Engineer: The target is a Fido domain-containing protein from unclassified Candidatus Peregrinibacteria: MWWWQRGESEVSDYNVTYSKRVYKDAHVMAAYPASSLITDQEFCKALGHIQGEFLAIHPFREGNARTIKLVTNLIAVQTGRLPLAYDSSDEGRNRYIEAAKAAMLKEYDLMIALVKGALNASRPS
The starting design is a 65-residue minibinder: MPEYLRRAEERLRARGLSEETVAEGARRLAGSAESPADRELLDRLSGEPVEERMAVLADAVVHNY

Backbone model:
Amino acid sequence: MWWWQRGESEVSDYNVTYSKRVYKDAHVMAAYPASSLITDQEFCKALGHIQGEFLAIHPFREGNARTIKLVTNLIAVQTGRLPLAYDSSDEGRNRYIEAAKAAMLKEYDLMIALVKGALNASRPS
Amino acid sequence: MPEYLRRAEERLRARGLSEETVAEGARRLAGSAESPADRELLDRLSGEPVEERMAVLADAVVHNY
């Protein structure tokens, strides 16, 4: 049962414990060393994959999207980029949800495109 | 100034960005931290090289920050 389809009590408790264990063991951490964050293309691929996997694993009861966006903003700054400007409109939120759903199927192109858009929107005029 | 913001400015400045742009980056990062837990996570992550941040995030997930 995916987190957007989950009922309340039994599934929530199981998924929180399971998600914490799976995220620690996920290959995503090993796939994107510092050398994979140099070009904007590499950066967006890495952060799209990392963000998509985090959301699919859903380690917290609440605040998963806020938390991973915060982490991607820190990574952006630490690689010399401004914090990402995610689209906060209703349309932007819908696209983000669709990208998270695709990531659950291991399809990261939508999330990568979202990161690219947020990166482009972050740049000074 | 919180440590995560000081490090952010240092990194942005090292890329040759103007002081105005550096300050804007720090302001955006500060504005994204909505709670003390957010700020604590940023502090934990900010002290690590890029490659170590993934390990720190994994540990934070296991221990709820």
């Amino acid at each position: 049962m995916w987190w957007w389809q989950r009922g309340e009590s039994e599934v929530s408790d199981y998924n929180v414990t399971y998600s914490k264990r799976v995220y620690k063991d996920a290959h995503v951490m090993a796939a994107y060393p510092a050398s994979s964050l140099i070009t904007d293309q590499e950066f967006c691929k890495a952060l799209g994959h990392i963000q998509g996997e985090f959301l699919a694993i859903h380690p917290f009861r609440e605040g998963n999207a806020r938390t991973i966006k915060l982490v991607t903003n820190l990574i952006a700054v630490q690689t010399g980029r401004l914090p990402l400007a995610y689209d906060s409109s209703d349309e932007g939120r819908n696209r983000y949800i669709e990208a998270a759903k695709a990531a659950m199927l291991k399809e990261y192109d939508l999330m990568i495109a979202l990161v690219k858009g947020a990166l482009n929107a972050s740049r000074p005029s | 100034m919180p440590e995560y913001l000081r490090r952010a400015e240092e990194r942005l400045r090292a890329r040759g960005l103007s002081e105005e742009t550096v300050a804007e980056g720090a302001r955006r990062l500060a504005g994204s931290a909505e709670s003390p837990a957010d700020r604590e996570l940023l502090d934990r992550l900010s002290g690590e090289p890029v490659e170590e941040r993934m390990a720190v995030l994994a540990d934070a997930v296991v221990h709820n920050y």
Where does it sit?

Analyst: Binder helices 1 and 2 lie against the target's stretch from N73 to P83. Helix 3 meets target R66, L70 and L74, and helix 4 reaches toward target F54 and F60. The structures are generated by a model and every effect on binding is estimated from them, so nothing here is measured.

Engineer: What happens in the first trial, with L to K at position 12?

Analyst: Computed binding goes down sharply. Binder L12, in helix 1, rests on target V77 and G80, whereas the lysine variant cannot be placed reliably. A charge may suit this nonpolar spot poorly, but there are no dependable new contacts to confirm that.

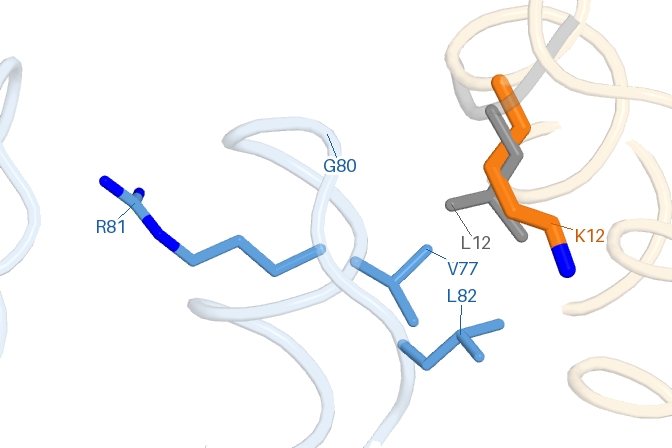
L to K at position 12, overlaid on the earlier pose near target V77, G80, R81 and L82, with the old side chain gray, the new one orange and target residues blue. Only one of the repeated predictions is pictured each time, with dashes for its possible hydrogen bonds; the description keeps to bonds found in a majority of the models.

Engineer: And L to Y at position 45?

Analyst: Computed binding hardly moves. The leucine in helix 3 sits against target V71 and L74, while tyrosine only grazes L74 and Q78. The binder shifts, trading contacts elsewhere, which may offset the looser fit. The starting design remains the running best.

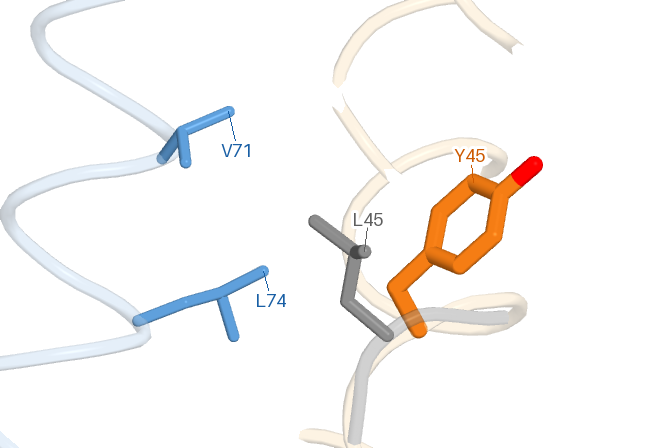
L to Y at position 45, beside target V71 and L74.

Engineer: What about V to A at position 61?

Analyst: That is computed to be favorable, and it becomes the running best. Valine in helix 4 touches target K20, P59 and F60. Alanine keeps the F60 contact and makes a backbone hydrogen bond to K20, while binder R53 gains contact with target M29. The smaller side chain may let the helix settle more comfortably.

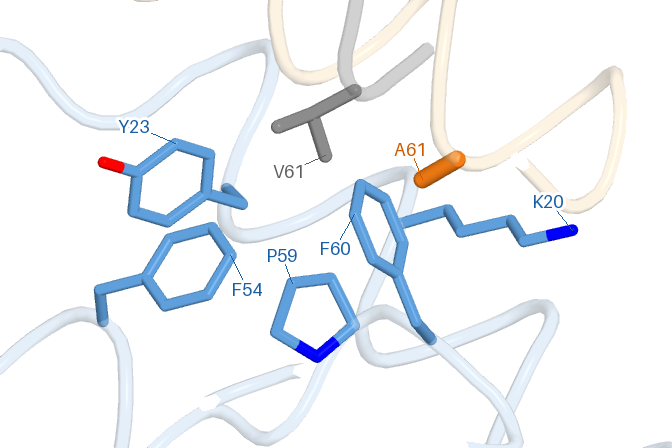
V to A at position 61, with target K20, Y23, F54, P59 and F60.

Engineer: With A61 in place, what does V to N at position 62 do?

Analyst: It leaves computed binding about level and is set aside. This helix 4 position looks peripheral: valine skims target K20, and asparagine skims target Y14.

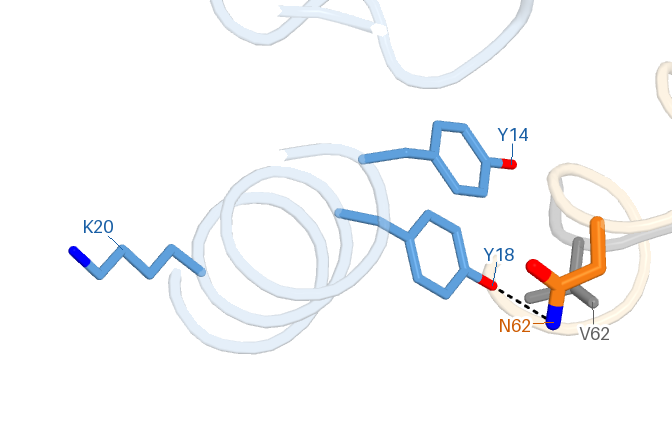
V to N at position 62, near target Y14, Y18 and K20.

Engineer: Next is R to A at position 28.

Analyst: The substitution is computed to be strongly unfavorable. Arginine in helix 2 lies against target P83 and hydrogen-bonds to the backbone of S122. Alanine still touches P83 but has no side-chain donor, so the missing hydrogen bond is a likely cause.

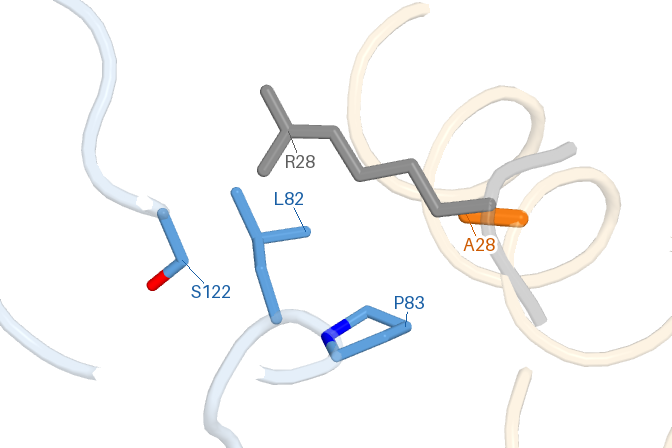
R to A at position 28, with target L82, P83 and S122.

Engineer: How does D to W at position 38 fare?

Analyst: Computed binding goes down a long way. Aspartate in helix 3 forms a salt bridge with target R66 and touches L70. Tryptophan lies against R66, T67 and L70, but the charge pair is gone and the binder moves. Added bulk apparently cannot replace a matched charge.

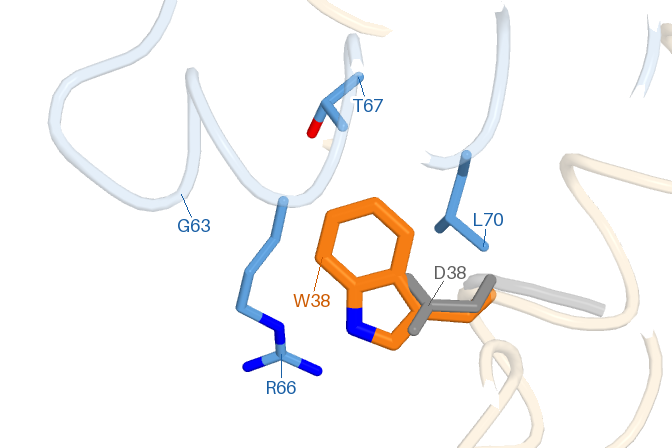
D to W at position 38, among target G63, R66, T67 and L70.

Engineer: And L to Q at position 29?

Analyst: It is computed to be highly unfavorable. Leucine in helix 2 contacts target N73, whereas glutamine meets P83, and binder L12 and R15 lose contacts with target G80 and T79. Leucine's size and nonpolar character may help seat this end of the binder.

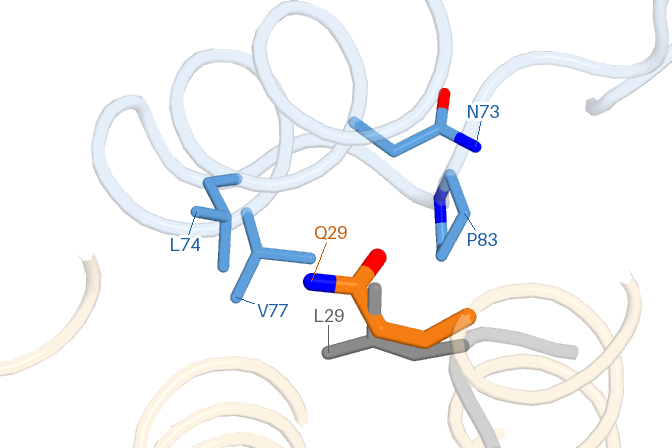
L to Q at position 29, near target N73, L74, V77 and P83.

Engineer: The next trial combines R to Q at position 11, L to H at 12, L to V at 29 and V to Y at 50.

Analyst: Together they send computed binding steeply down, and the binder repositions. Binder Q11 keeps the arginine's contact with target Q78. Binder H12 still touches target V77 and G80 and adds a hydrogen bond to R81's backbone, while binder V29 leaves target N73 and only brushes V77 and P83.

In helix 4, a valine that hardly reaches the target gives way to a tyrosine that hydrogen-bonds to the backbone of target Y32 and meets P33, A34, L37 and I75. Those new contacts do not rescue the design. Losing the two leucines fits the earlier trials, but no single substitution can be blamed.

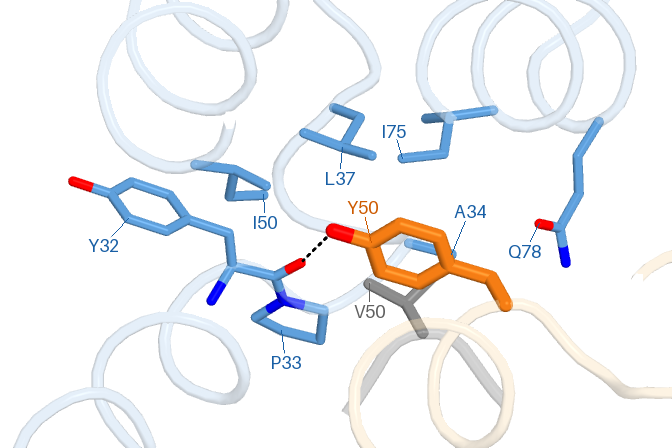
V to Y at position 50, with target Y32, P33, A34, L37, I50, I75 and Q78.

Engineer: What comes of R to F at position 53?

Analyst: Computed binding goes up, making this the running best, with A61 retained. Arginine in helix 4 touches target M29 and hydrogen-bonds to Q78. Phenylalanine instead nestles against L74, I75 and Q78, and binder V50 also gains contact with the latter two. Covering this largely hydrophobic patch plausibly outweighs the lost hydrogen bond and the contacts that helix 1 gives up.

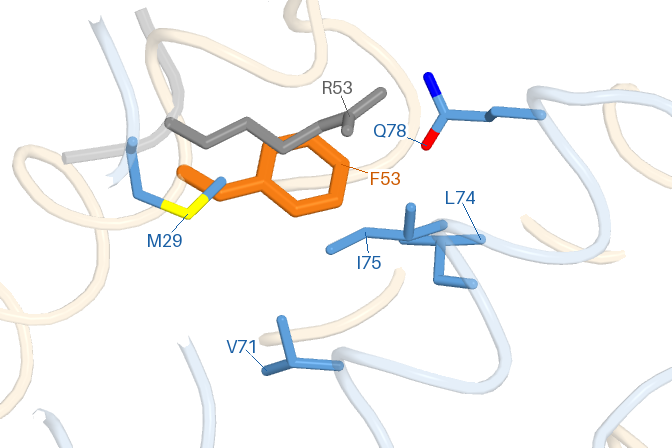
R to F at position 53, with target M29, V71, L74, I75 and Q78.

Engineer: And A to V at position 60?

Analyst: Computed binding is essentially unchanged, so alanine stays. Valine in helix 4 rests on target F60, which alanine only brushes, but binder S46 loses contact with target L74. The extra side chain brings no clear net benefit.

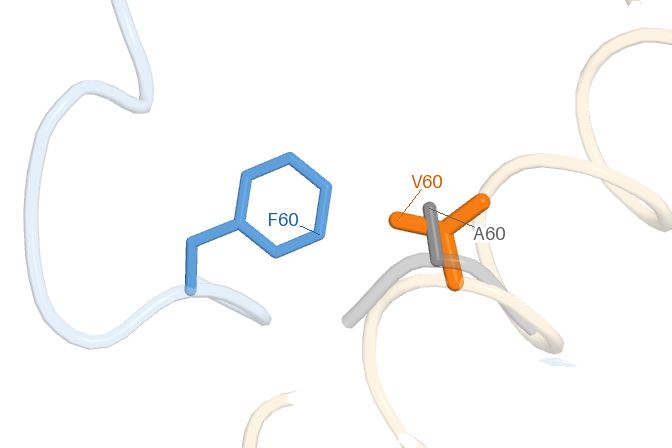
A to V at position 60, beside target F60.

Engineer: What about A to D at position 37, A to Y at 58, V to N at 62 and H to F at 63, all together?

Analyst: The combination is computed to be favorable, and the whole set enters the running best. Alanine at 58 in helix 4 touches just target V22. Tyrosine spreads across V22, D25, A26, F54, I57 and P59 and hydrogen-bonds to D25, as suits a ring with a polar tip.

Binder D37 in helix 3 reaches target W3, where alanine has no lasting contact. Binder N62 skims target Y18 instead of S19, and position 63 stays clear of the target either way. Binder Y58 is the most plausible contributor, but it is not isolated, and the binder also shifts.

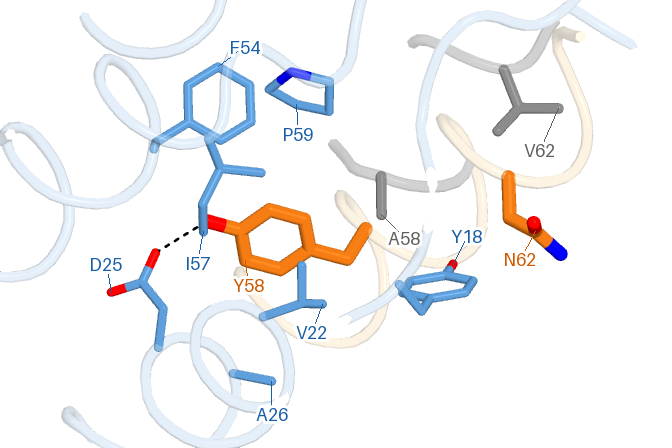
A to Y at position 58 and V to N at position 62, with target Y18, V22, D25, A26, F54, I57 and P59.

Engineer: What does F to Y at position 53 do?

Analyst: It is computed to be about neutral, and phenylalanine stays. Tyrosine keeps target L74 and I75, adds V71 and hydrogen-bonds to Q78, while binder Y58 loses its hold on target D25. Either ring seems to suit this patch.

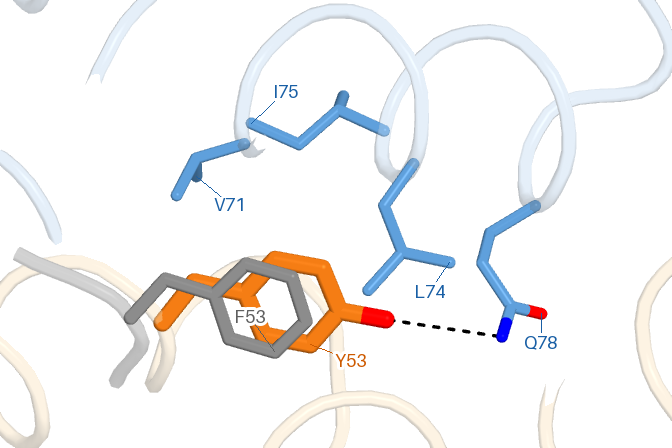
F to Y at position 53, with target V71, L74, I75 and Q78.

Engineer: And R to Y at position 15?

Analyst: There is little change in computed binding, so the running best stands. Arginine in helix 1 hydrogen-bonds to the backbone of target T79 and touches G80. Tyrosine lies against both without that bond, suggesting it is dispensable.

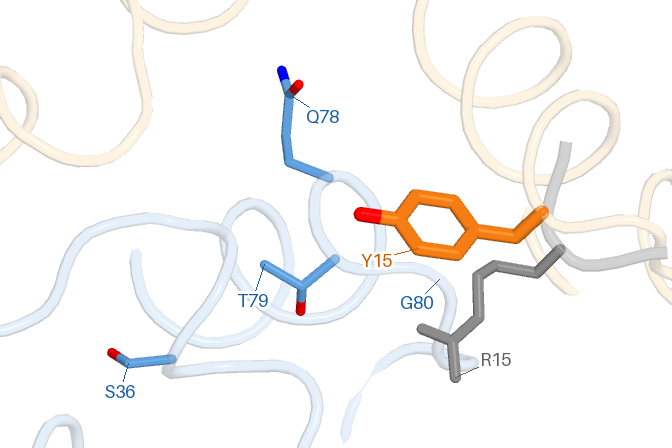
R to Y at position 15, near target S36, Q78, T79 and G80.

Engineer: How about S to G at position 32?

Analyst: Computed binding holds roughly steady, and serine is kept. It sits in helix 2 and only grazes target L70 and N73, and glycine still grazes L70, so there seems little to lose.

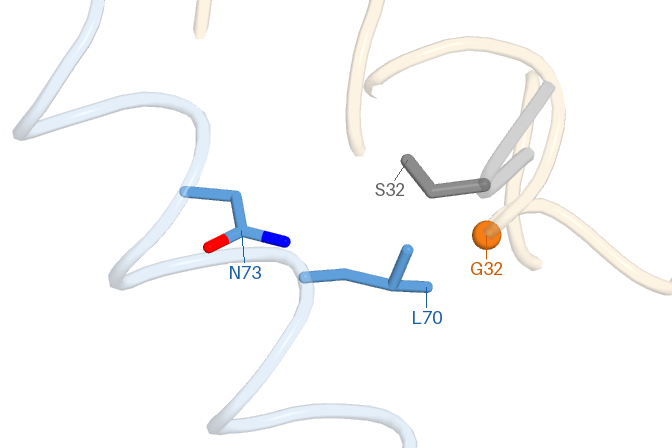
S to G at position 32, beside target L70 and N73.

Engineer: What happens with N to H at position 64?

Analyst: That makes no real difference to computed binding and is not carried forward. In this design, neither side chain at the end of helix 4 keeps a consistent contact with the target.

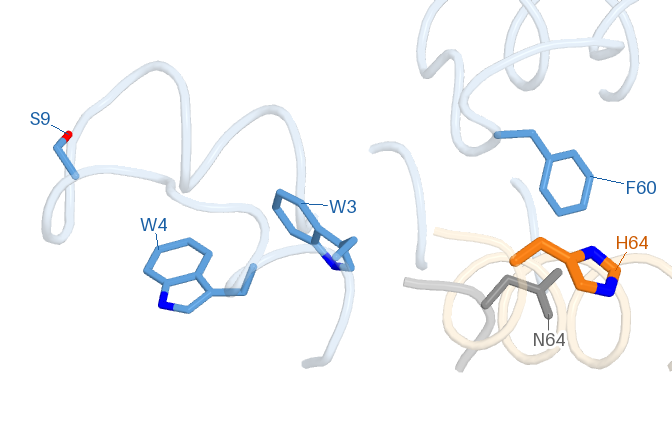
N to H at position 64, with target W3, W4, S9 and F60.

Engineer: Next come S to M at position 32, E to V at 40, Y to S at 58 and D to S at 59.

Analyst: Computed binding goes down, and the binder shifts. Binder M32 gains firmer contact with target K69, L70 and N73, binder V40 touches target W3 as glutamate does, and binder S59 brushes target W2 where aspartate stays clear. Serine at 58 gives up the tyrosine's broad packing and hydrogen bond, merely grazing target D25. That fits a useful role for Y58, though again the substitutions cannot be separated.

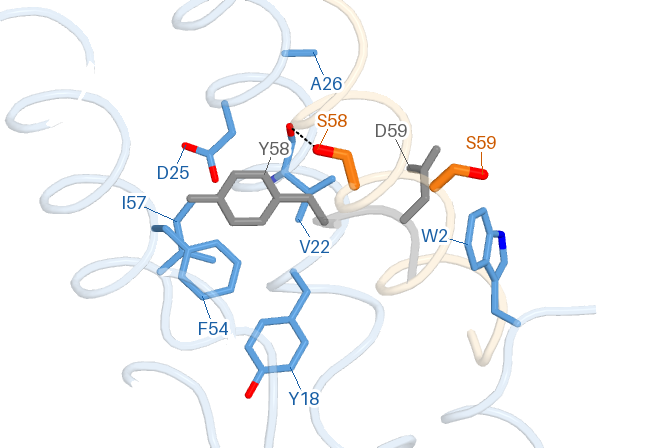
Y to S at position 58 and D to S at position 59, with target W2, Y18, V22, D25, A26, F54 and I57.

Engineer: And L to K at position 57?

Analyst: The change is computed to be severely unfavorable. Leucine in helix 4 tucks against target F54, F60 and T67. Lysine finds no stable contact, the binder moves, and binder Y58 loses its hydrogen bond to target D25. The aromatic pocket probably cannot accommodate a charge.

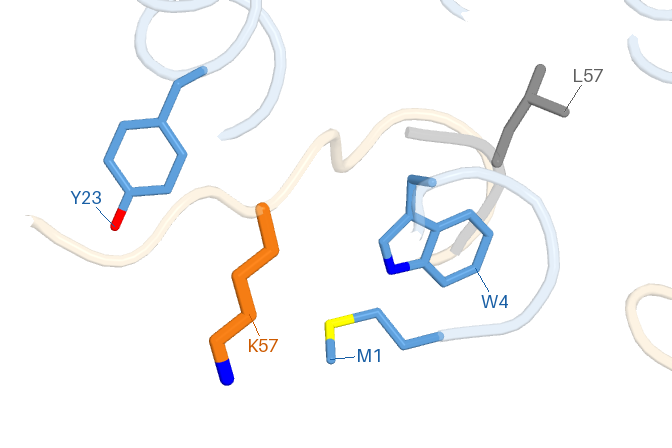
L to K at position 57, with the old binder overlaid on the new pose, near target M1, W4 and Y23.

Engineer: What about R to K at position 15?

Analyst: Computed binding stays much the same, and arginine remains. Lysine keeps the contact with target G80 without the hydrogen bond to T79, which agrees with the tyrosine trial.

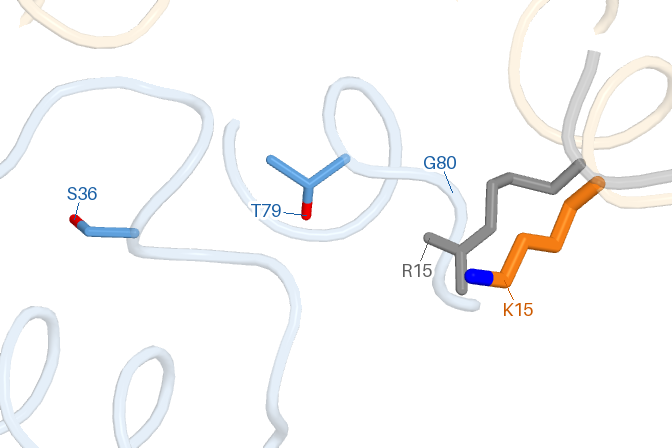
R to K at position 15, near target S36, T79 and G80.

Engineer: Which design comes out best overall?

Analyst: The one carrying D37, F53, Y58, A61, N62 and F63. Its computed binding is far above the start's, and its interface is predicted with confidence: MPEYLRRAEERLRARGLSEETVAEGARRLAGSAESPDDRELLDRLSGEPVEEFMAVLYDAANFNY

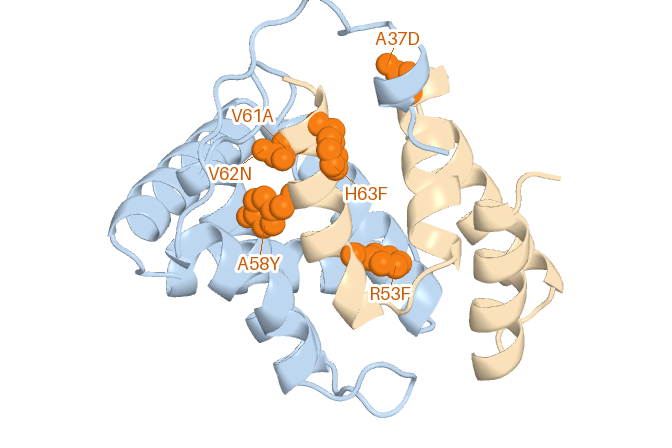
The final complex, with the target pale blue, the binder pale orange and side chains that differ from the start as orange spheres.

Engineer: So what does this target want from a binder?

Analyst: The predictions favor a hydrophobic face on helix 4: an aromatic ring at binder position 53 over target L74 and I75, leucine at 57 against target F54 and F60, and a small residue at 61. Tyrosine at 58, reaching target D25, looks helpful, though that evidence comes only from combined substitutions.

They also favor keeping binder L12 near target G80, binder L29 against target N73, and two polar anchors: binder R28 to the backbone of target S122, and binder D38 paired with target R66. Binder positions 15, 32, 45, 60, 62 and 64 tolerate the single substitutions tried, without clear gain. The changes to avoid, by these predictions, are lysine at 12 or 57, glutamine at 29, and trading away either polar anchor, even for a side chain that touches more of the target.